Client: The target is the PaaX family transcriptional regulator C-terminal domain-containing protein from Actinomycetes, possibly just one domain of it.

Target sequence: MQAGQARRVDPAGSAGEERDLIAQAWDLAAIRPLFTDFVERFAGLDPATDEDAFVARLRMVHAWRLVFDRDPRLPVEFLPPDWPGTAATDLFIDNWLTWYEAADRWWRGLCAG

Starting minibinder, 71 residues: ERERERERRRRRRFYAQFFIEEAPGLARMRKDLAAASKSGNPEQRRRDARIMRFLSLMYRELVTIAEDLAQ

What is the site like?

Consultant: It is mostly helical, with nonpolar target residues such as Leu58, Phe68, Phe92 and Trp96 alongside charged ones such as Arg57 and Arg65. The binder lays two helices across it. All structures and outcomes here are computed predictions, with no binding measurements behind them.

Client: I'll call the best design so far the template. Replaced residues are always the binder's, and their contact partners the target's. The first candidate has histidine in place of Gly40, a loop residue with no lasting contact, and threonine in place of Met58, which rests on Val61, Phe92 and Trp96 from helix 2. How does the favorability of binding change?

Consultant: It is predicted to fall sharply, and the binder cannot be placed reliably. Short, polar threonine may fill methionine's space poorly, but this pair doesn't isolate the cause.

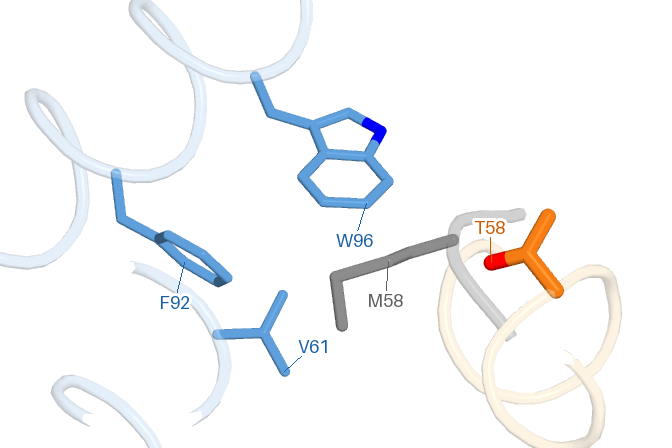
Threonine in place of Met58, overlaid on the template's pose near target Val61, Phe92 and Trp96, with the old side chain gray, the new one orange and target residues blue. Dashes in these pictures mark polar contacts in a single prediction; a bond that most other predictions lack is treated as absent in the text.

Client: Next is tyrosine in place of Leu55, which lies against Trp64 from helix 2. Is binding diminished?

Consultant: No, it is predicted to be enhanced, and this candidate becomes the template. Tyr55 hydrogen-bonds to Trp64 and nestles against Phe68 and Phe92. A ring with a polar tip probably suits this aromatic patch by offering both packing and a hydrogen bond. Elsewhere, binder Gln44 gains a hydrogen bond to the backbone of Val76.

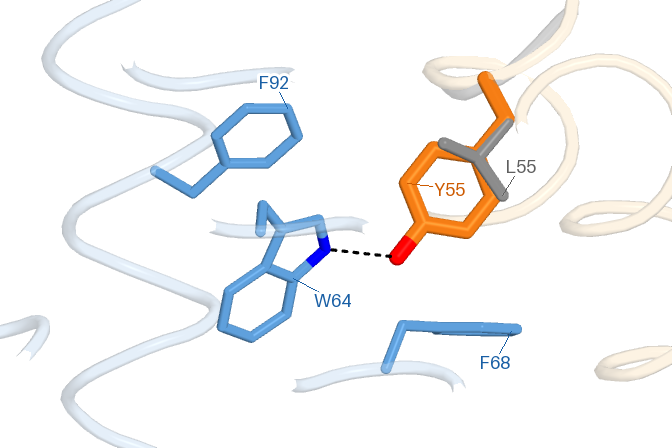
Tyrosine in place of Leu55, with target Trp64, Phe68 and Phe92.

Client: Take tyrosine in place of Glu22 and leucine in place of Ile51. Glu22, on helix 1, touches and hydrogen-bonds to His62 and forms a salt bridge with Arg65; Ile51, on helix 2, touches Thr89. True or false: candidate and template bind about equally?

Consultant: False; the candidate is predicted to bind far worse. Leu51 still meets Thr89, and Tyr22 keeps the His62 hydrogen bond but only leans on Arg65. Losing the charge pair is a plausible cause, though Leu51 may contribute.

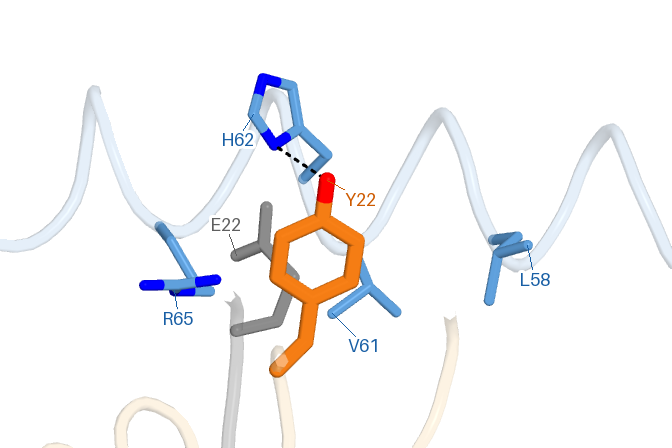
Tyrosine in place of Glu22, with target His62 and Arg65.

Client: Now alanine in place of that same Glu22, with lysine in place of Glu61. From helix 2, Glu61 pairs with Arg57, hydrogen-bonds to Trp96 and touches Tyr100. Which binds more tightly, candidate or template?

Consultant: The template, by a wide predicted margin. Ala22 only grazes Arg65. Lys61 lies against Trp96 and Tyr100 and finds a salt bridge with Asp104, which apparently cannot make up for the polar interactions of both glutamates.

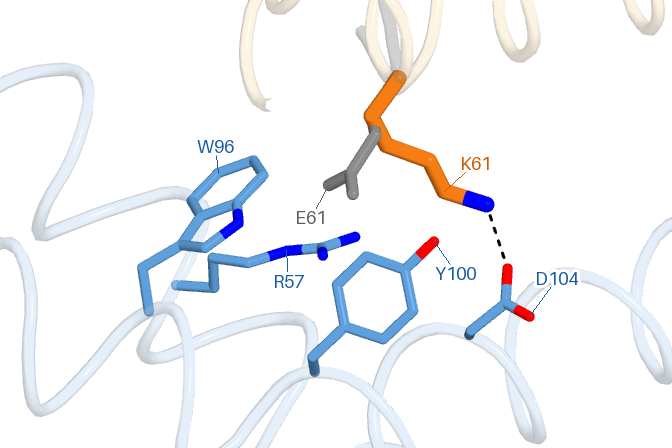
Lysine in place of Glu61, with target Arg57, Trp96, Tyr100 and Asp104.

Client: Consider aspartate in place of Gly25, a helix 1 residue that just brushes Arg65. Gain, loss or neutral?

Consultant: A large predicted loss, even though Asp25 forms a salt bridge with Arg65. The contacts don't explain it. One possibility is that another acid so near binder Glu22 costs more than its pairing returns.

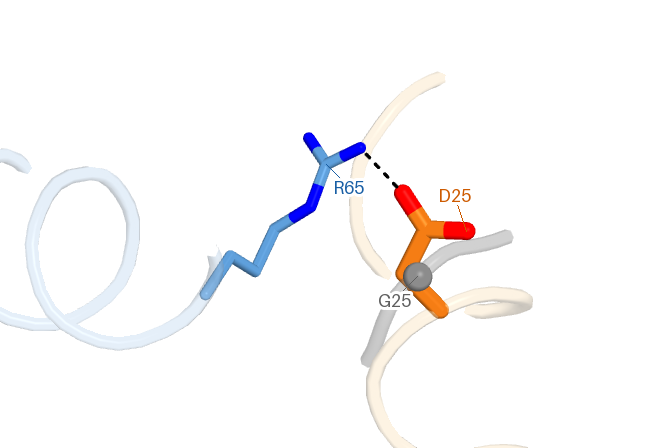
Aspartate in place of Gly25, with target Arg65.

Client: What about histidine in place of Tyr15 and lysine in place of Asn41? Tyr15, on helix 1, sits against target Phe54, Leu58, Trp106 and Trp107, while Asn41 hydrogen-bonds to Glu77 from the loop. How is favorability affected?

Consultant: It goes down in the prediction. His15 touches target Phe54, Val55 and Trp106 but leaves Leu58 and Trp107, and Lys41 hardly reaches Glu77. Either the smaller, more polar ring or the missing loop hydrogen bond could be responsible.

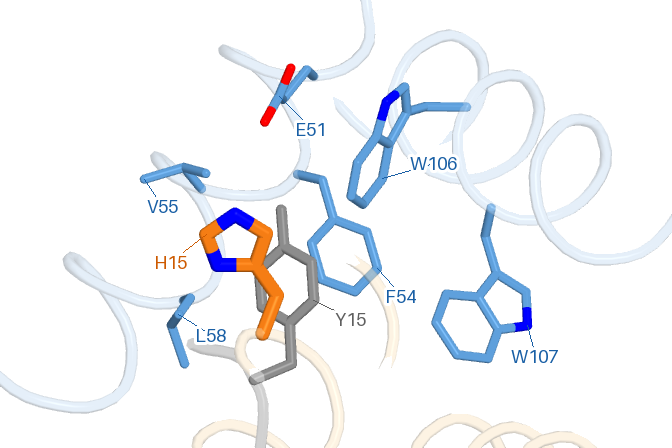
Histidine in place of Tyr15, with target Phe54, Val55, Leu58, Trp106 and Trp107.

Client: On that same patch, is binding diminished with only phenylalanine in place of Tyr15?

Consultant: Yes, predicted binding is greatly diminished. Phe15 keeps target Phe54, Leu58 and Trp106, and trades Trp107 for Val55. Farther off, binder Arg47 loses its salt bridge with Asp90. The removed hydroxyl has no hydrogen bond to the target in this template, so the local contacts don't readily explain such a drop.

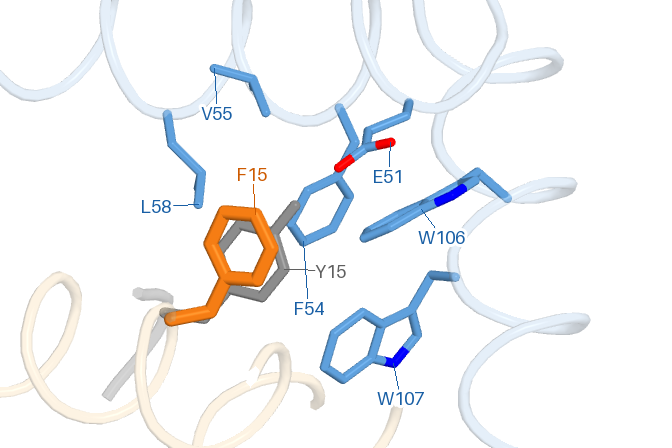
Phenylalanine in place of Tyr15, with target Phe54, Val55, Leu58, Trp106 and Trp107.

Client: This candidate has aspartate in place of Glu22 and alanine in place of Glu61, the partners of Arg65 and Arg57 respectively. It binds about as well as the template: true or false?

Consultant: False; its modelled binding is much weaker. Asp22 keeps the Arg65 salt bridge but loses the His62 hydrogen bond, and Ala61 merely touches Trp96. Glutamate's reach may matter as well as its charge, though the two replacements can't be judged separately.

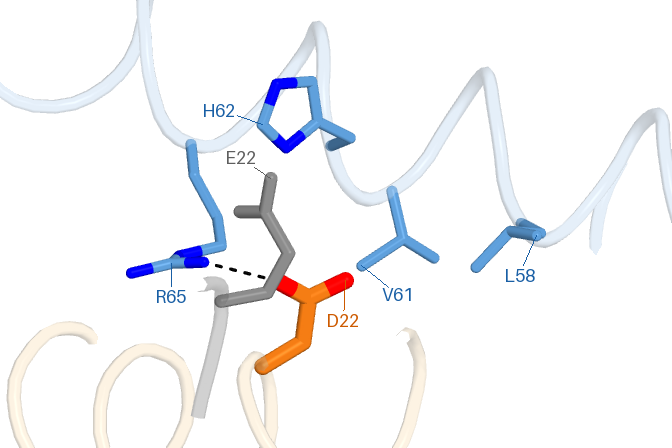
Aspartate in place of Glu22, with target Val61, His62 and Arg65.

Client: Try lysine in place of Arg47, which from helix 2 hydrogen-bonds to the backbone of Thr86 and pairs with Asp90. Does candidate or template bind more tightly?

Consultant: Neither; they are predicted to be about equivalent, and the template stays. Lys47 makes no persistent contact, which suggests those polar interactions add little, perhaps because water competes well for them.

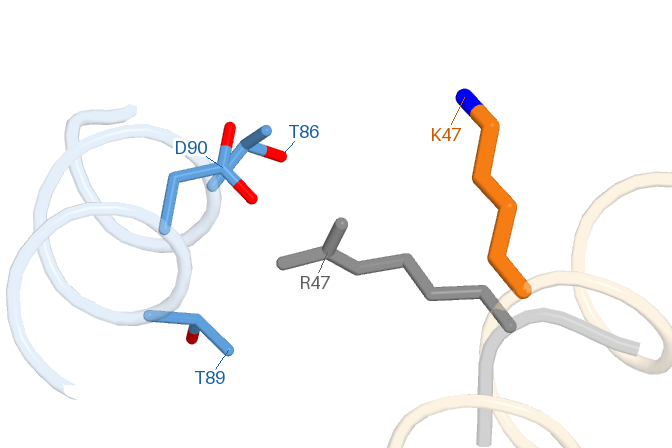
Lysine in place of Arg47, with target Thr86, Thr89 and Asp90.

Client: Now glutamate in place of Asp32, which touches Phe68 from helix 1, plus threonine in place of Met58, which in this template rests on Phe92 and Trp96. Gain, loss or neutral?

Consultant: A predicted loss. Glu32 keeps Phe68 and adds a salt bridge with Arg73, but Thr58 reaches only Trp96, and binder Leu62 loses its own contact with that ring. Thinner nonpolar packing may outweigh the new charge pair.

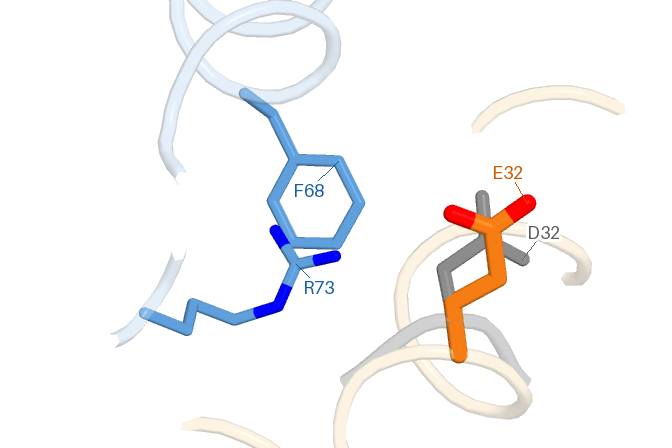
Glutamate in place of Asp32, with target Phe68 and Arg73.

Client: Here is glutamate in place of Arg11, which forms a salt bridge with Glu51 from helix 1, and glycine in place of Asn41, the loop's hydrogen-bond partner for Glu77. What happens to favorability?

Consultant: It is predicted to go up, and both replacements join Tyr55 in the template. Yet Glu11 sits near the like charge of Glu51, and Gly41 has no stable contact, so the interface doesn't explain the gain. Glycine might ease the turn, or glutamate might steady an arginine-rich helix, but neither can be credited alone.

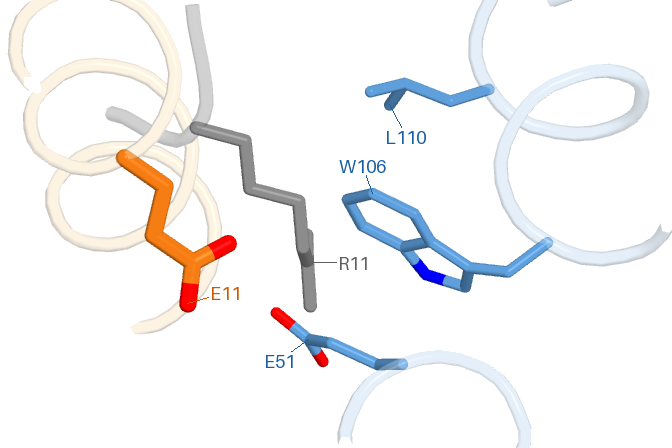
Glutamate in place of Arg11, with target Glu51, Trp106 and Leu110.

Client: On helix 2, take valine in place of binder Phe54, which contacts Phe92, Ile93, Trp96 and Leu97, and leucine in place of Tyr55, which engages Trp64, Phe68 and Phe92. Is binding diminished?

Consultant: Yes, severely in the prediction, and no dependable bound arrangement emerges. Leucine undoes an earlier gain, and valine is probably too small to cover what phenylalanine covers. The neighboring rings likely anchor this helix together.

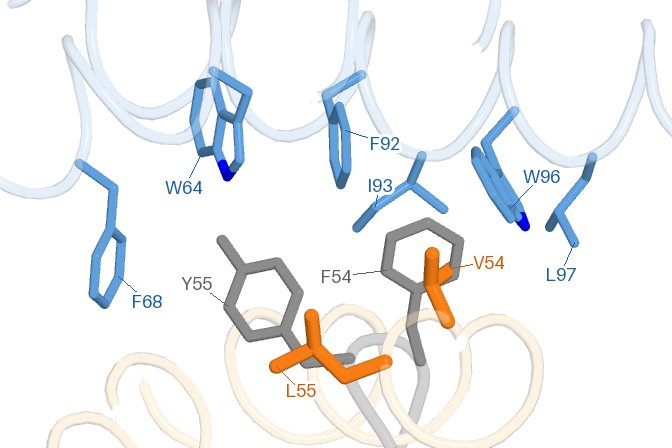
Valine in place of Phe54 and leucine in place of Tyr55, with target Trp64, Phe68, Phe92, Ile93, Trp96 and Leu97.

Client: Suppose threonine in place of Met58, against Phe92 and Trp96, is the only replacement. True or false: binding stays about equal?

Consultant: False; it is expected to be far weaker. Thr58 keeps Trp96 but loses Phe92. This isolates a replacement that two earlier candidates share, and suggests that methionine's long, flexible side chain fits these rings as threonine's cannot. Threonine is also less comfortable in a helix.

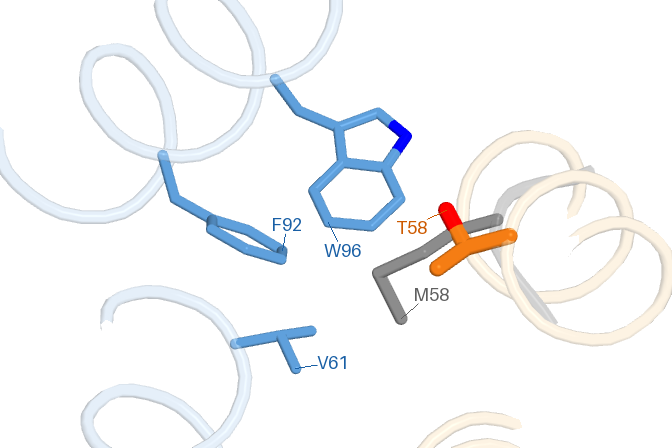
Threonine in place of Met58, with target Val61, Phe92 and Trp96.

Client: With asparagine in place of Met29, which lies on Phe68 from helix 1, which design binds more tightly?

Consultant: The template is predicted to, by a lot. Asn29 still touches Phe68, but binder Asp32, Leu62 and Leu69 lose their contacts with Phe68, Trp96 and Trp107 respectively. A short polar amide is probably a poor match for that aromatic surface.

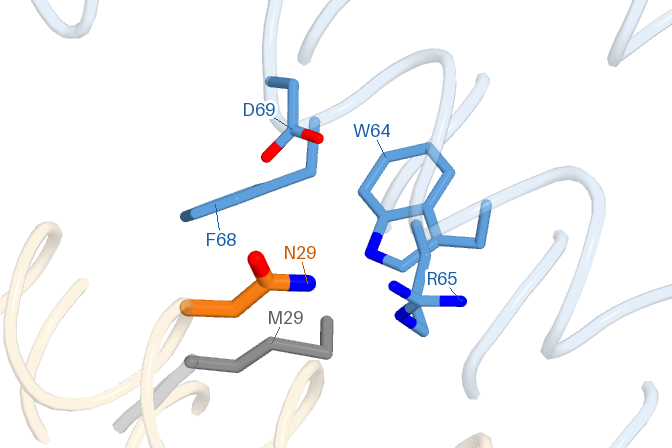
Asparagine in place of Met29, with target Trp64, Arg65 and Phe68.

Client: Also on helix 1, consider aspartate in place of Leu26, which rests against Val61 and Arg65, with isoleucine in place of Met29, beside Phe68. Gain, loss or neutral?

Consultant: A large computed loss. Asp26 holds no lasting contact, while Ile29 remains on Phe68. A charge beside nonpolar Val61 may be unwelcome, and branched isoleucine may fit less well than methionine; their shares are unknown.

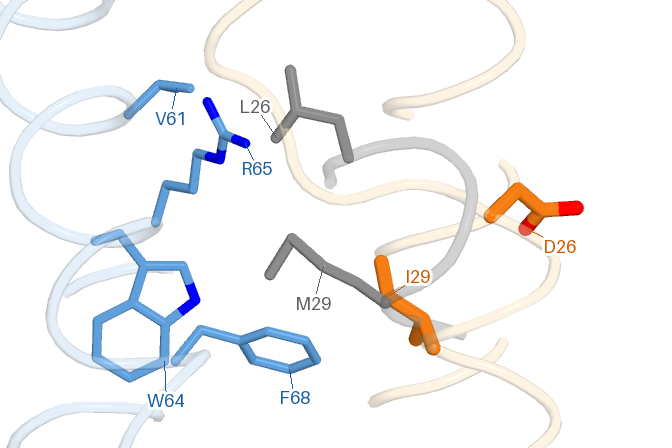
Aspartate in place of Leu26 and isoleucine in place of Met29, with target Val61, Trp64, Arg65 and Phe68.

Client: Now tyrosine in place of binder Phe54, among Phe92, Ile93, Trp96 and Leu97, and methionine in place of Glu61, the partner of Arg57, Trp96 and Tyr100. How does favorability respond?

Consultant: It drops steeply in the prediction, leaving the binder's position too uncertain to read contacts. A hydroxyl pushed into a nonpolar patch could be responsible, as could removing glutamate's salt bridge and hydrogen bond.

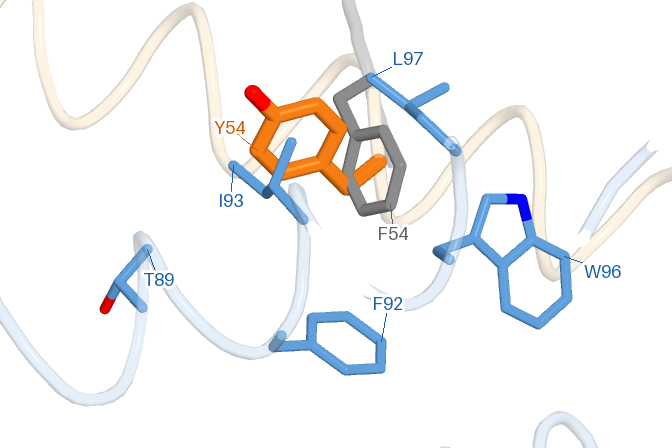
Tyrosine in place of Phe54, overlaid on the template's pose near target Phe92, Ile93, Trp96 and Leu97.

Client: On helix 1, take tryptophan in place of Arg12, which touches Leu110, and leucine in place of Tyr15, now against target Phe54, Leu58 and Trp106. Is binding diminished?

Consultant: No, predicted binding is about the same, and the template stays. Trp12 finds no regular partner, while Leu15 meets target Phe54 and Trp107. So a ring at position 15 seems dispensable in this setting, although Trp12 could be compensating indirectly.

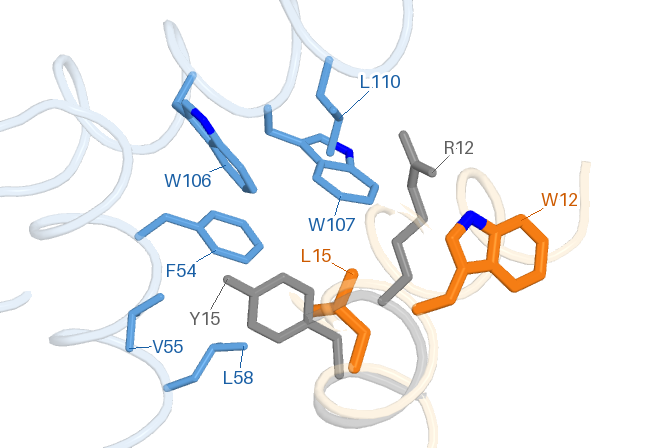
Tryptophan in place of Arg12 and leucine in place of Tyr15, with target Phe54, Leu58, Trp106, Trp107 and Leu110.

Client: With isoleucine in place of Leu26, the neighbor of Val61 and Arg65, candidate and template bind about equally. True or false?

Consultant: True, as modelled, so the template keeps leucine. Ile26 only skims Val61, suggesting that nonpolar character may matter more here than close packing.

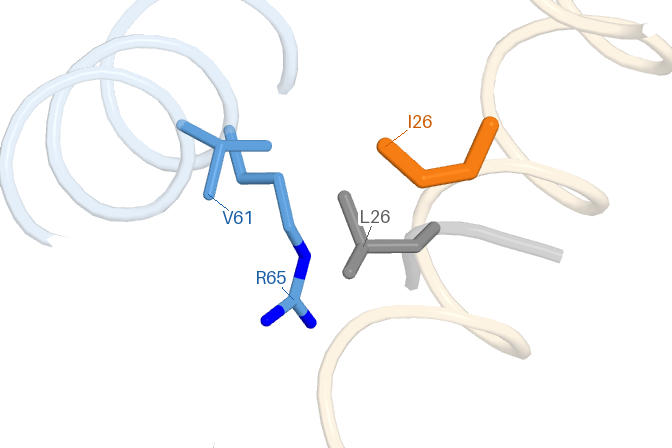
Isoleucine in place of Leu26, with target Val61 and Arg65.

Client: Which design is best overall?

Consultant: The one with tyrosine in place of Leu55, glutamate in place of Arg11 and glycine in place of Asn41. It is predicted to bind far better than the starting design, with a confidently modelled interface.

Its sequence: ERERERERRRERRFYAQFFIEEAPGLARMRKDLAAASKSGGPEQRRRDARIMRFYSLMYRELVTIAEDLAQ

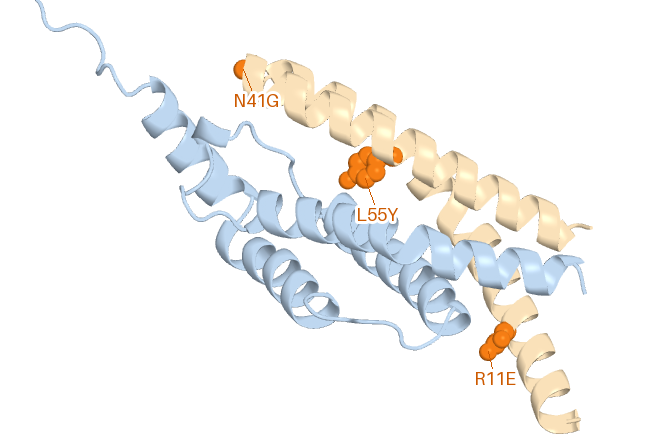
The whole final complex, with the target pale blue, the binder pale orange and side chains that differ from the start as orange spheres.

Client: What does this target want from a binder?

Consultant: The predictions favor large aromatic and nonpolar side chains at the middle of helix 2. The clearest cases are binder Tyr55, whose ring meets Phe68 and Phe92 while it hydrogen-bonds to Trp64, and Met58, long enough to reach both Phe92 and Trp96. On helix 1, they favor Met29 against Phe68 and leucine or isoleucine at position 26. They also support keeping binder Phe54 on its nonpolar patch, and Glu22 and Glu61 opposite Arg65 and Arg57, though that evidence comes only from paired replacements. Binder Glu11 and Gly41 are favored as a pair, for unclear reasons.

They disfavor short polar side chains at binder positions 29 and 58, and aspartate at 25 and possibly 26. Position 15 is safest as tyrosine: phenylalanine fares badly, although leucine is tolerated alongside Trp12. Avoid giving up nonpolar packing for an extra salt bridge, since new charge pairs do not reliably improve predicted binding here.